# Side-chain replacements in a minibinder against a Bacteroidota toxin

The target is a toxin from Bacteroidota.

Target sequence: MNSYILSLKADNDLDDITDYTLEVWGENQTHDYVTQLLLCLQSLADKPELGRSAAEYGLSLKRYNYKAHTIFYEPTKKGIFIVRILGQKQDFKRHM

Starting binder sequence: MKYKRRRMRLFAKILKDLLKHPDEYAKMTDEEIVAELKKKLPEFDPEDVRELALDVIDIVRARQ

Backbone model:
Amino acid sequence: MNSYILSLKADNDLDDITDYTLEVWGENQTHDYVTQLLLCLQSLADKPELGRSAAEYGLSLKRYNYKAHTIFYEPTKKGIFIVRILGQKQDFKRHM
Amino acid sequence: MKYKRRRMRLFAKILKDLLKHPDEYAKMTDEEIVAELKKKLPEFDPEDVRELALDVIDIVRARQ
Repeated sequence: MNSYILSLKADNDLDDITDYTLEVWGENQTHDYVTQLLLCLQSLADKPELGRSAAEYGLSLKRYNYKAHTIFYEPTKKGIFIVRILGQKQDFKRHM
Repeated sequence: MKYKRRRMRLFAKILKDLLKHPDEYAKMTDEEIVAELKKKLPEFDPEDVRELALDVIDIVRARQ
């Protein structure tokens, strides 16, 4: 089983996502969304080829869209390194 | 909202930890997992840790 590592920024992104979804959607929907998002990160670690190239934002960078968010990551020998998890309405160039 | 936010962040932290260390936790009973998480997360209320850990254990095992 491959693993993922969250960058410091991506870890903060996850905290921000959790806070925002709780405020906007409430507890039950946040619980479900955060659960599925974290499971998605593990699925990407197991199959890094599921994402597509995001080289326009960084060398070797890949991206994967999951509902309201885009996961930016780099494949590694043991899985993936997650660079950012950004809302799809955000300006990725400004936040990368 | 501060308590709900802190509680939801705790849930996410526990879920993340169990998903990242599956071999470690697979060797443990529920109570051993709860005890380990209390050690890792001393800044959180131990009763909240217990409640959310048991919730997360069920989530993780249902997917195995």

All structures and binding outcomes here are computed predictions rather than measurements.

## R9→V

Is the R9→V design predicted to bind the target more tightly than the starting binder, our first incumbent? No, predicted binding is far weaker.

On the binder's first helix, R9 lies against target D15 and forms salt bridges with D15 and D19. Valine is short and uncharged, which probably leaves both acids without a partner. The design has no reliable modelled position on the target.

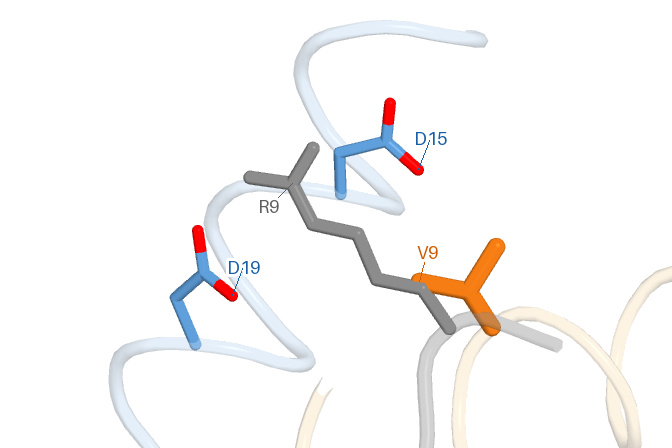
R9→V beside target D15 and D19, with the old side chain in gray, the new one in orange and target residues in blue. Here and below, any dashes link polar atoms that lie close in one sampled model; a bond that most other predictions lack is treated as absent in the text.

## L15→R

After L15→R, is the binder expected to attach better? No, it is expected to attach far less well.

Binder L15, also on the first helix, rests against target T35 and L38. Arginine brings a long, charged side chain to this largely nonpolar patch, where burying it is likely costly. No convincing bound arrangement emerges.

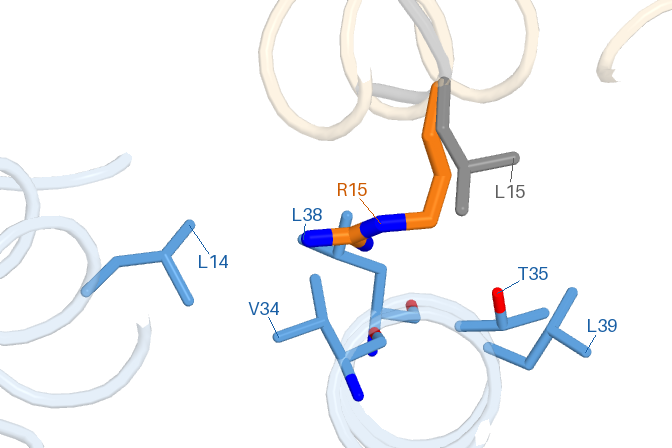
L15→R laid onto the earlier design's pose, near target V34, T35, L38 and L39.

## R5→E and R63→W

Where does the design with R5→E and R63→W stand in predicted binding? About level with the incumbent, which stays.

Binder position 5, on the first helix, shifts from target D19 to L22, while binder M1 loses its contact with that leucine. On the fourth helix, W63 keeps arginine's contact with target L39 and also reaches Q42. These changes may each matter little, or they may cancel.

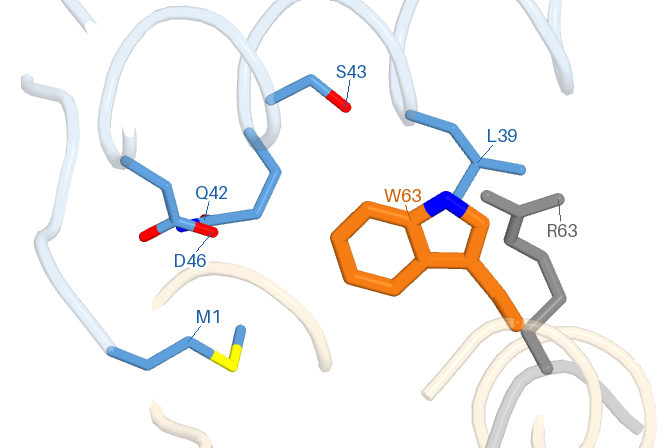
R63→W with target residues including L39 and Q42.

## F11→S and K20→G

Do F11→S and K20→G together tighten predicted binding? No, they weaken it.

In the binder's first helix, F11 leans on target H31 and K20 on target Y4. Their small replacements hardly reach either ring. Binder K13 gains a salt bridge to target D15, but binder M1 leaves target L22 and binder D55 loses its hydrogen bond to target H31. Lost packing is a plausible cause, and glycine may loosen the helix, though neither replacement is tested alone.

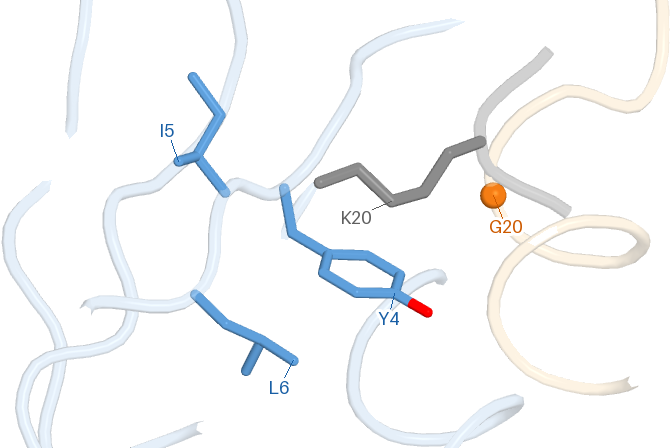
K20→G beside target Y4, I5 and L6.

## K20→E and R63→N

With K20→E and R63→N, is the binder predicted to attach better? Yes, and this design becomes the incumbent.

Both positions keep their partners, with E20 against target Y4 and N63 against target L39. Elsewhere, binder K13 forms a salt bridge with target D15 and binder L19 reaches Y4, while the hydrogen bond from binder D55 to target H31 disappears. The added contacts may contribute, but the credit cannot be divided between the replacements.

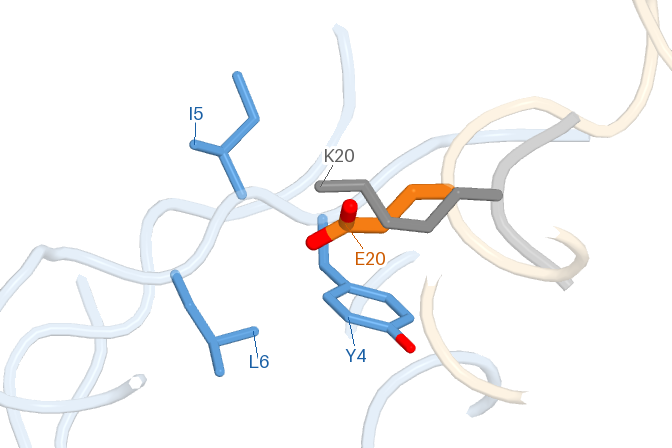
K20→E beside target Y4, I5 and L6.

## R5→Q

Where does R5→Q put the binder in modelled binding? Ahead of the incumbent, so it is carried forward with E20 and N63.

Arginine lies against target D19, whereas glutamine settles against target L22. A neutral side chain may be a more comfortable neighbor for leucine. Contact with L22 alone does not explain the gain, since E5 makes it too in the earlier paired design that comes out level.

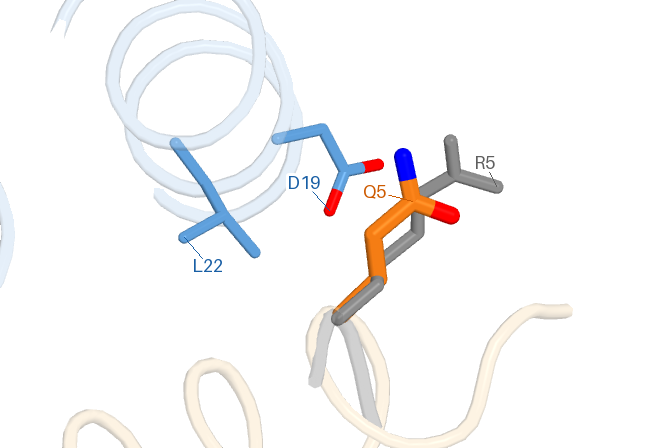
R5→Q with target D19 and L22.

## R9→A

Is the R9→A design computed to bind more tightly than the incumbent? No, its computed binding is much weaker.

Alanine makes no lasting contact with the target, so the salt bridges to target D15 and D19 are gone. Binder K13 loses its bridge to D15 as well. Alanine suits helices, which suggests that valine's earlier problem goes beyond helix stability to the loss of arginine's reach and charge.

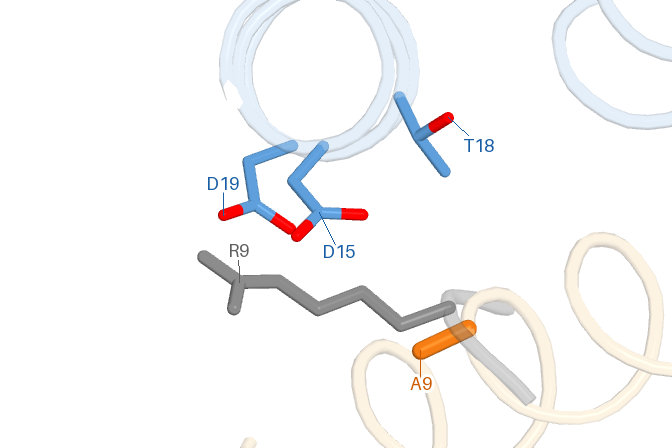
R9→A with target D15, T18 and D19.

## R9→E

Does R9→E improve predicted attachment? No, it makes it far poorer.

Glutamate puts a negative charge where the binder's arginine pairs with target D15 and D19. Repulsion probably adds to the loss of the salt bridges, although the modelled complex is too uncertain to show new contacts.

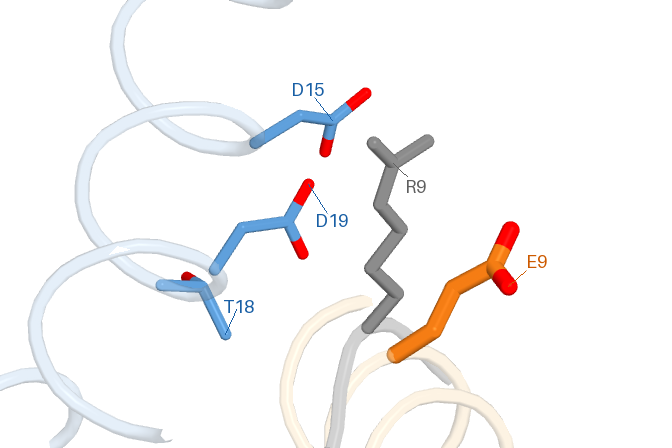
R9→E with target D15, T18 and D19.

## F11→D and K16→H

How does the design with F11→D and K16→H compare in predicted binding? It falls far behind the incumbent.

Binder F11 sits against target H31, while K16, on the same helix, touches target L6 and L38 and forms a salt bridge with target D11. Aspartate lacks the broad ring, and histidine is shorter than lysine and mostly neutral. Either loss could explain why the binder finds no dependable placement.

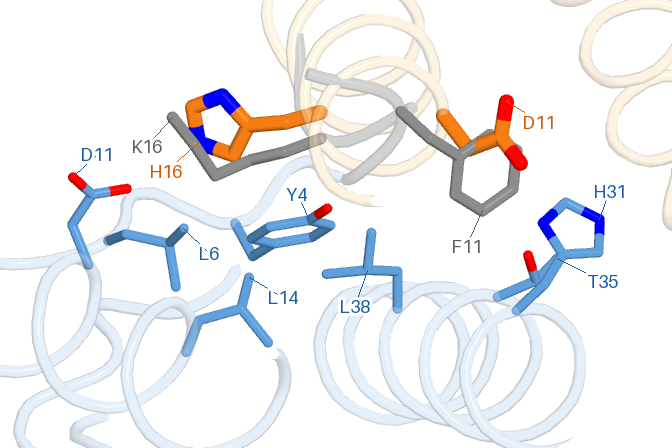
F11→D and K16→H with target residues including L6, D11, H31 and L38.

## E20→Q

Does E20→Q give tighter modelled binding? No, it is essentially unchanged, and E20 stays.

In the incumbent, binder E20 rests on target Y4 and hydrogen bonds to the backbone of target L6. Glutamine keeps the packing and bonds to the backbone of Y4 instead. Similar shape and an exchanged hydrogen bond suggest that the negative charge is dispensable beside this strand.

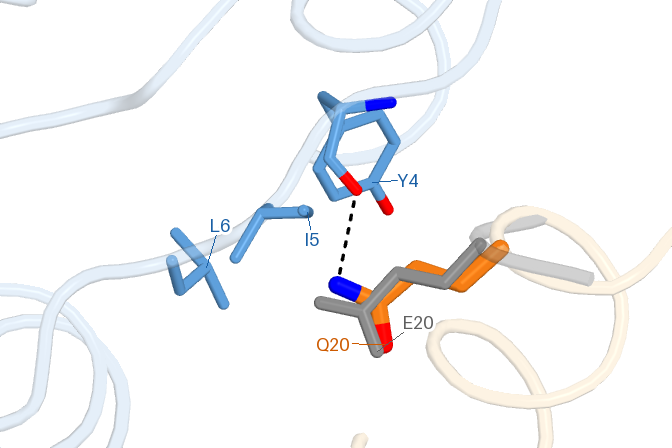
E20→Q beside target Y4, I5 and L6.

## F11→R and L15→F

After F11→R and L15→F, is the binder expected to attach better? No, much less well.

Binder R11 keeps the contact with target H31 and adds hydrogen bonds to H31 and T35. Binder F15 retains target T35 and L38 and adds L39. However, binder K16 loses target L38, and binder L19 loses target L39. The new side chains may displace their neighbors, so local gains need not improve the whole interface.

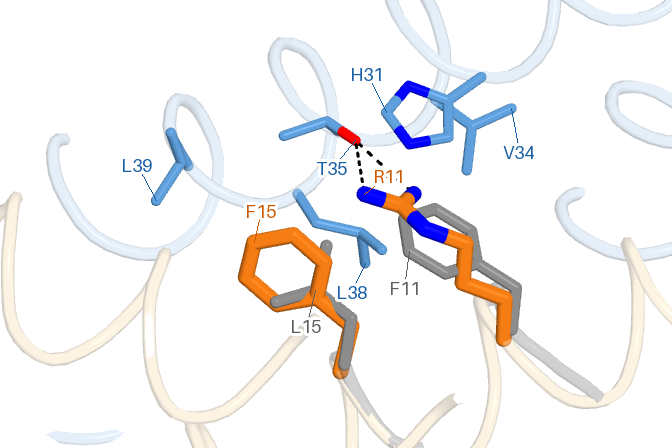
F11→R and L15→F with target H31, T35, L38 and L39.

## E20→Y

Where does E20→Y stand in computed binding? Behind the incumbent.

Tyrosine lies against target Y4 and I5 but gives up glutamate's hydrogen bond to the backbone of target L6. Binder L19 also loses touch with Y4. A flexible polar side chain seems to suit this strand better than a large ring.

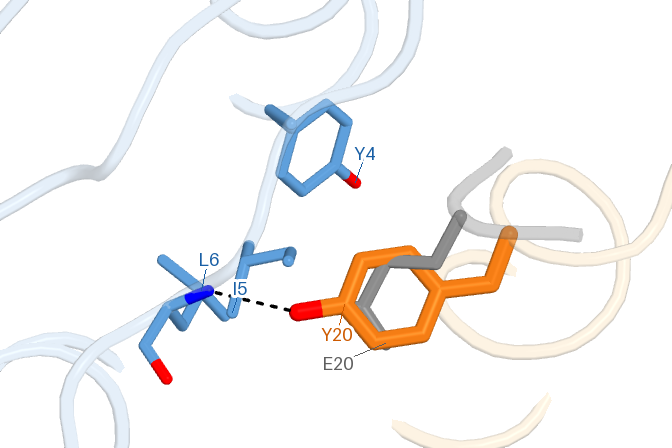
E20→Y beside target Y4, I5 and L6.

## M8→Y

Is the M8→Y design predicted to bind more tightly? No, far more weakly.

On the binder's first helix, M8 nestles among target T18, L22, E27, T30 and H31. Tyrosine loses T18, keeps the rest and hydrogen bonds to E27. Binder K4 also gains a salt bridge to E27, and binder F11 reaches target V34. These contacts do not readily explain so large a drop; perhaps a rigid ring fits the hollow less well than flexible methionine.

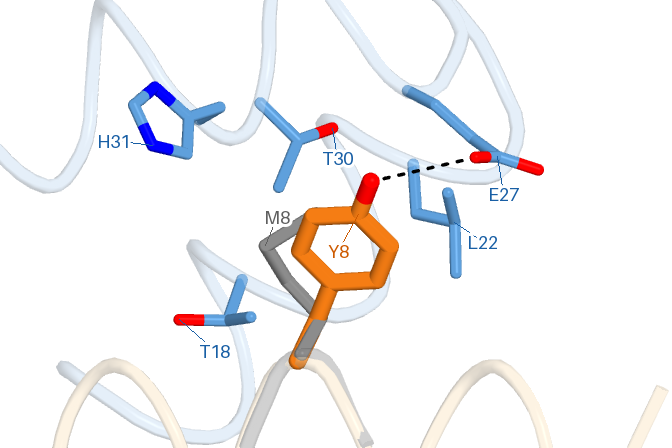
M8→Y among target T18, L22, E27, T30 and H31.

## L19→Q

Does L19→Q improve modelled attachment? Yes, and the design takes over as the incumbent.

Leucine, late in the binder's first helix, touches target Y4, L38 and L39. Glutamine gives up L39 but keeps the others, adding hydrogen bonds to Y4 and the backbone of L38. Those bonds probably favor it at a site that otherwise looks nonpolar.

Around it, binder F11, P22 and I59 gain contacts with target V34, S3 and T35, respectively. Binder L15 loses target T35, and binder K16 loses target L38.

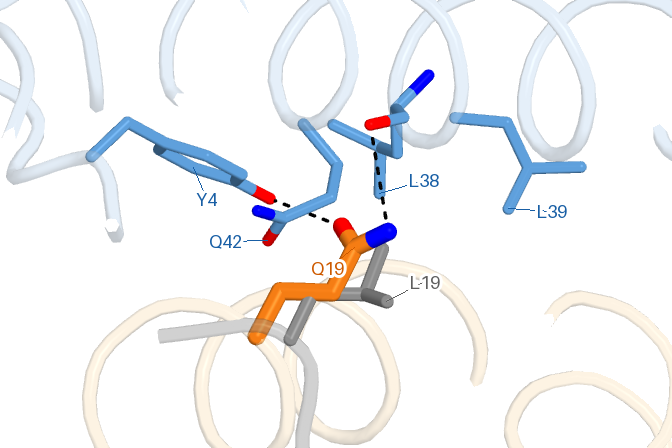
L19→Q with target Y4, L38, L39 and Q42.

## R9→S and K16→Y

Where do R9→S and K16→Y leave predicted binding? Far behind that of the incumbent.

Binder R9 pairs with target D15 and D19, while binder K16 pairs with target D11 and touches L6. Neither serine nor tyrosine supplies a positive charge, and the design has no trustworthy bound structure. The other R9 replacements suggest that losing arginine could be enough, so the cost of Y16 is unknown.

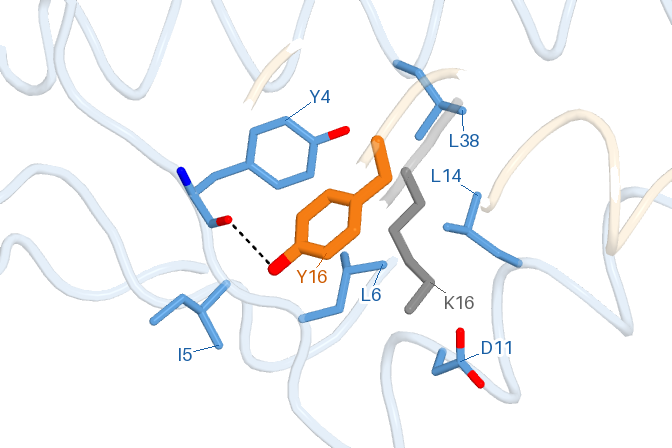
K16→Y with target residues including L6, D11 and L38.

## F11→L and Q19→V

Are F11→L and Q19→V expected to tighten binding? No, expected binding is much weaker.

Leucine removes the binder ring that meets target H31 and V34. Valine cannot make glutamine's hydrogen bonds to target Y4 and the L38 backbone. Both losses may matter, but the binder's placement is too uncertain to examine, and their effects cannot be separated.

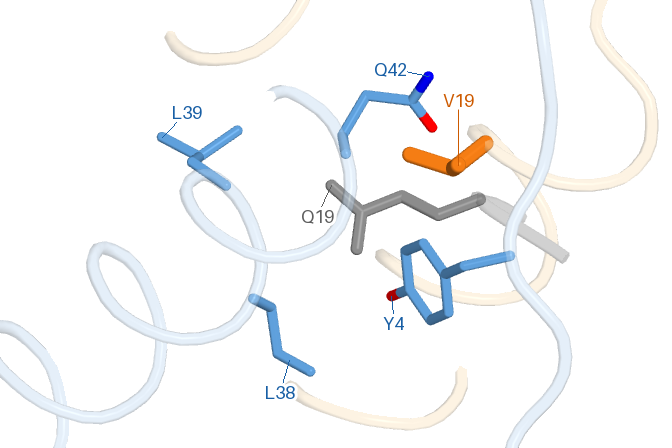
Q19→V with target Y4, L38, L39 and Q42.

## Q19→L and D58→S

After Q19→L and D58→S, is the binder predicted to attach better? No, it is predicted to attach less well.

Leucine regains target L39 but forfeits the hydrogen bonds to target Y4 and L38. Binder L15 recovers target T35, and binder D55 again bonds to target H31. Position 58, on the binder's fourth helix, makes no consistent target contact with either side chain. Given the result for L19→Q alone, its reversal is the likelier cause.

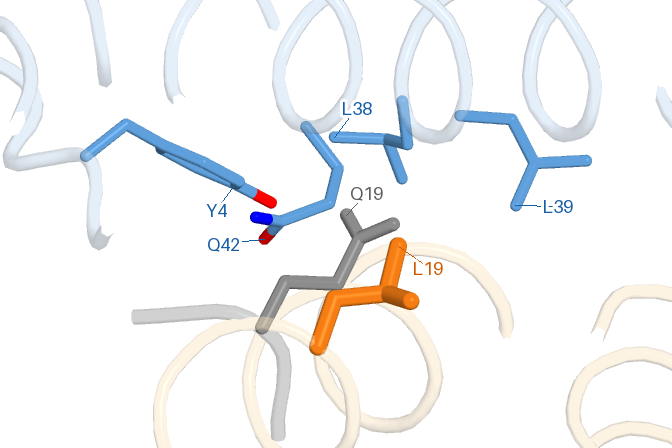
Q19→L with target Y4, L38, L39 and Q42.

## K4→E

How does K4→E compare with the incumbent in computed binding? It is about level and is not kept.

Early in the binder's first helix, K4 only grazes target L22 and E27, and glutamate just brushes L22. So marginal a position probably has little influence, even when its charge is reversed.

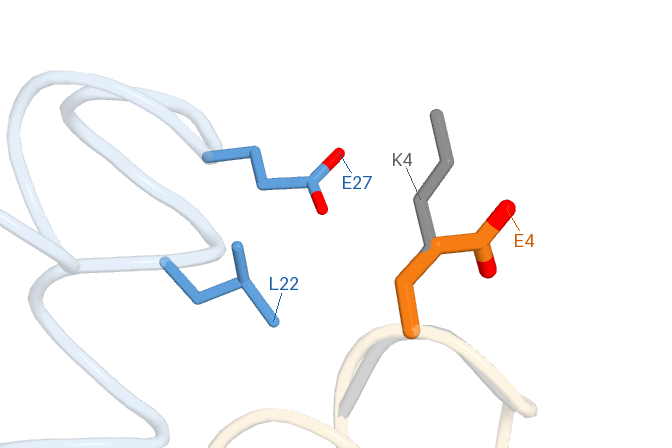
K4→E near target L22 and E27.

## What this target wants from a binder

The best design of the series carries R5→Q, L19→Q, K20→E and R63→N. It has a confidently modelled interface and is predicted to bind far better than the start.

Its sequence: MKYKQRRMRLFAKILKDLQEHPDEYAKMTDEEIVAELKKKLPEFDPEDVRELALDVIDIVRANQ

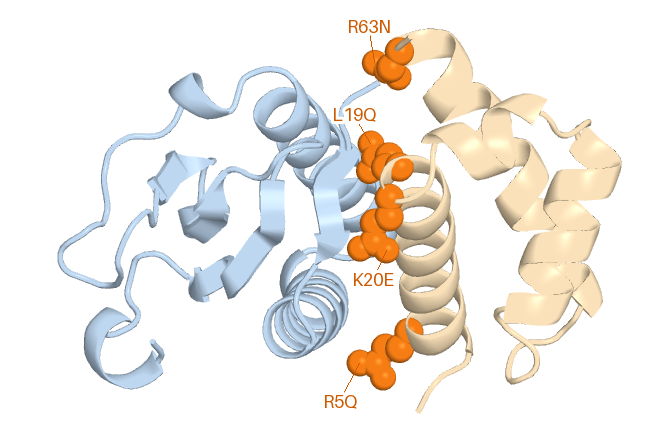
The final complex, with the target in pale blue, the binder in pale orange and side chains that differ from the start as orange spheres.

The predictions favor an interface carried by the binder's first helix, with positive charge facing the target's aspartates. The clearest case is binder R9, which bridges target D15 and D19; valine, alanine and glutamate each do far worse. Binder K13 and K16 add bridges to target D15 and D11, though their individual worth is untested.

For packing, they favor flexible methionine at binder position 8, phenylalanine at 11 against target H31 and V34, and leucine at 15 against target L38. The evidence for F11 comes only from paired replacements.

Near target Y4, they favor medium-length polar side chains that both pack and hydrogen bond: glutamine at binder position 19, and glutamate or glutamine at 20. Glutamine also suits binder position 5, beside target L22. Binder N63 meets target L39, but its benefit is never separated from that of E20.

The predictions argue against removing binder R9, putting tyrosine at 8 or 20, or placing arginine at 15. They also caution against adding bulk just to gain contacts, since designs with new hydrogen bonds and larger side chains can still fall far behind.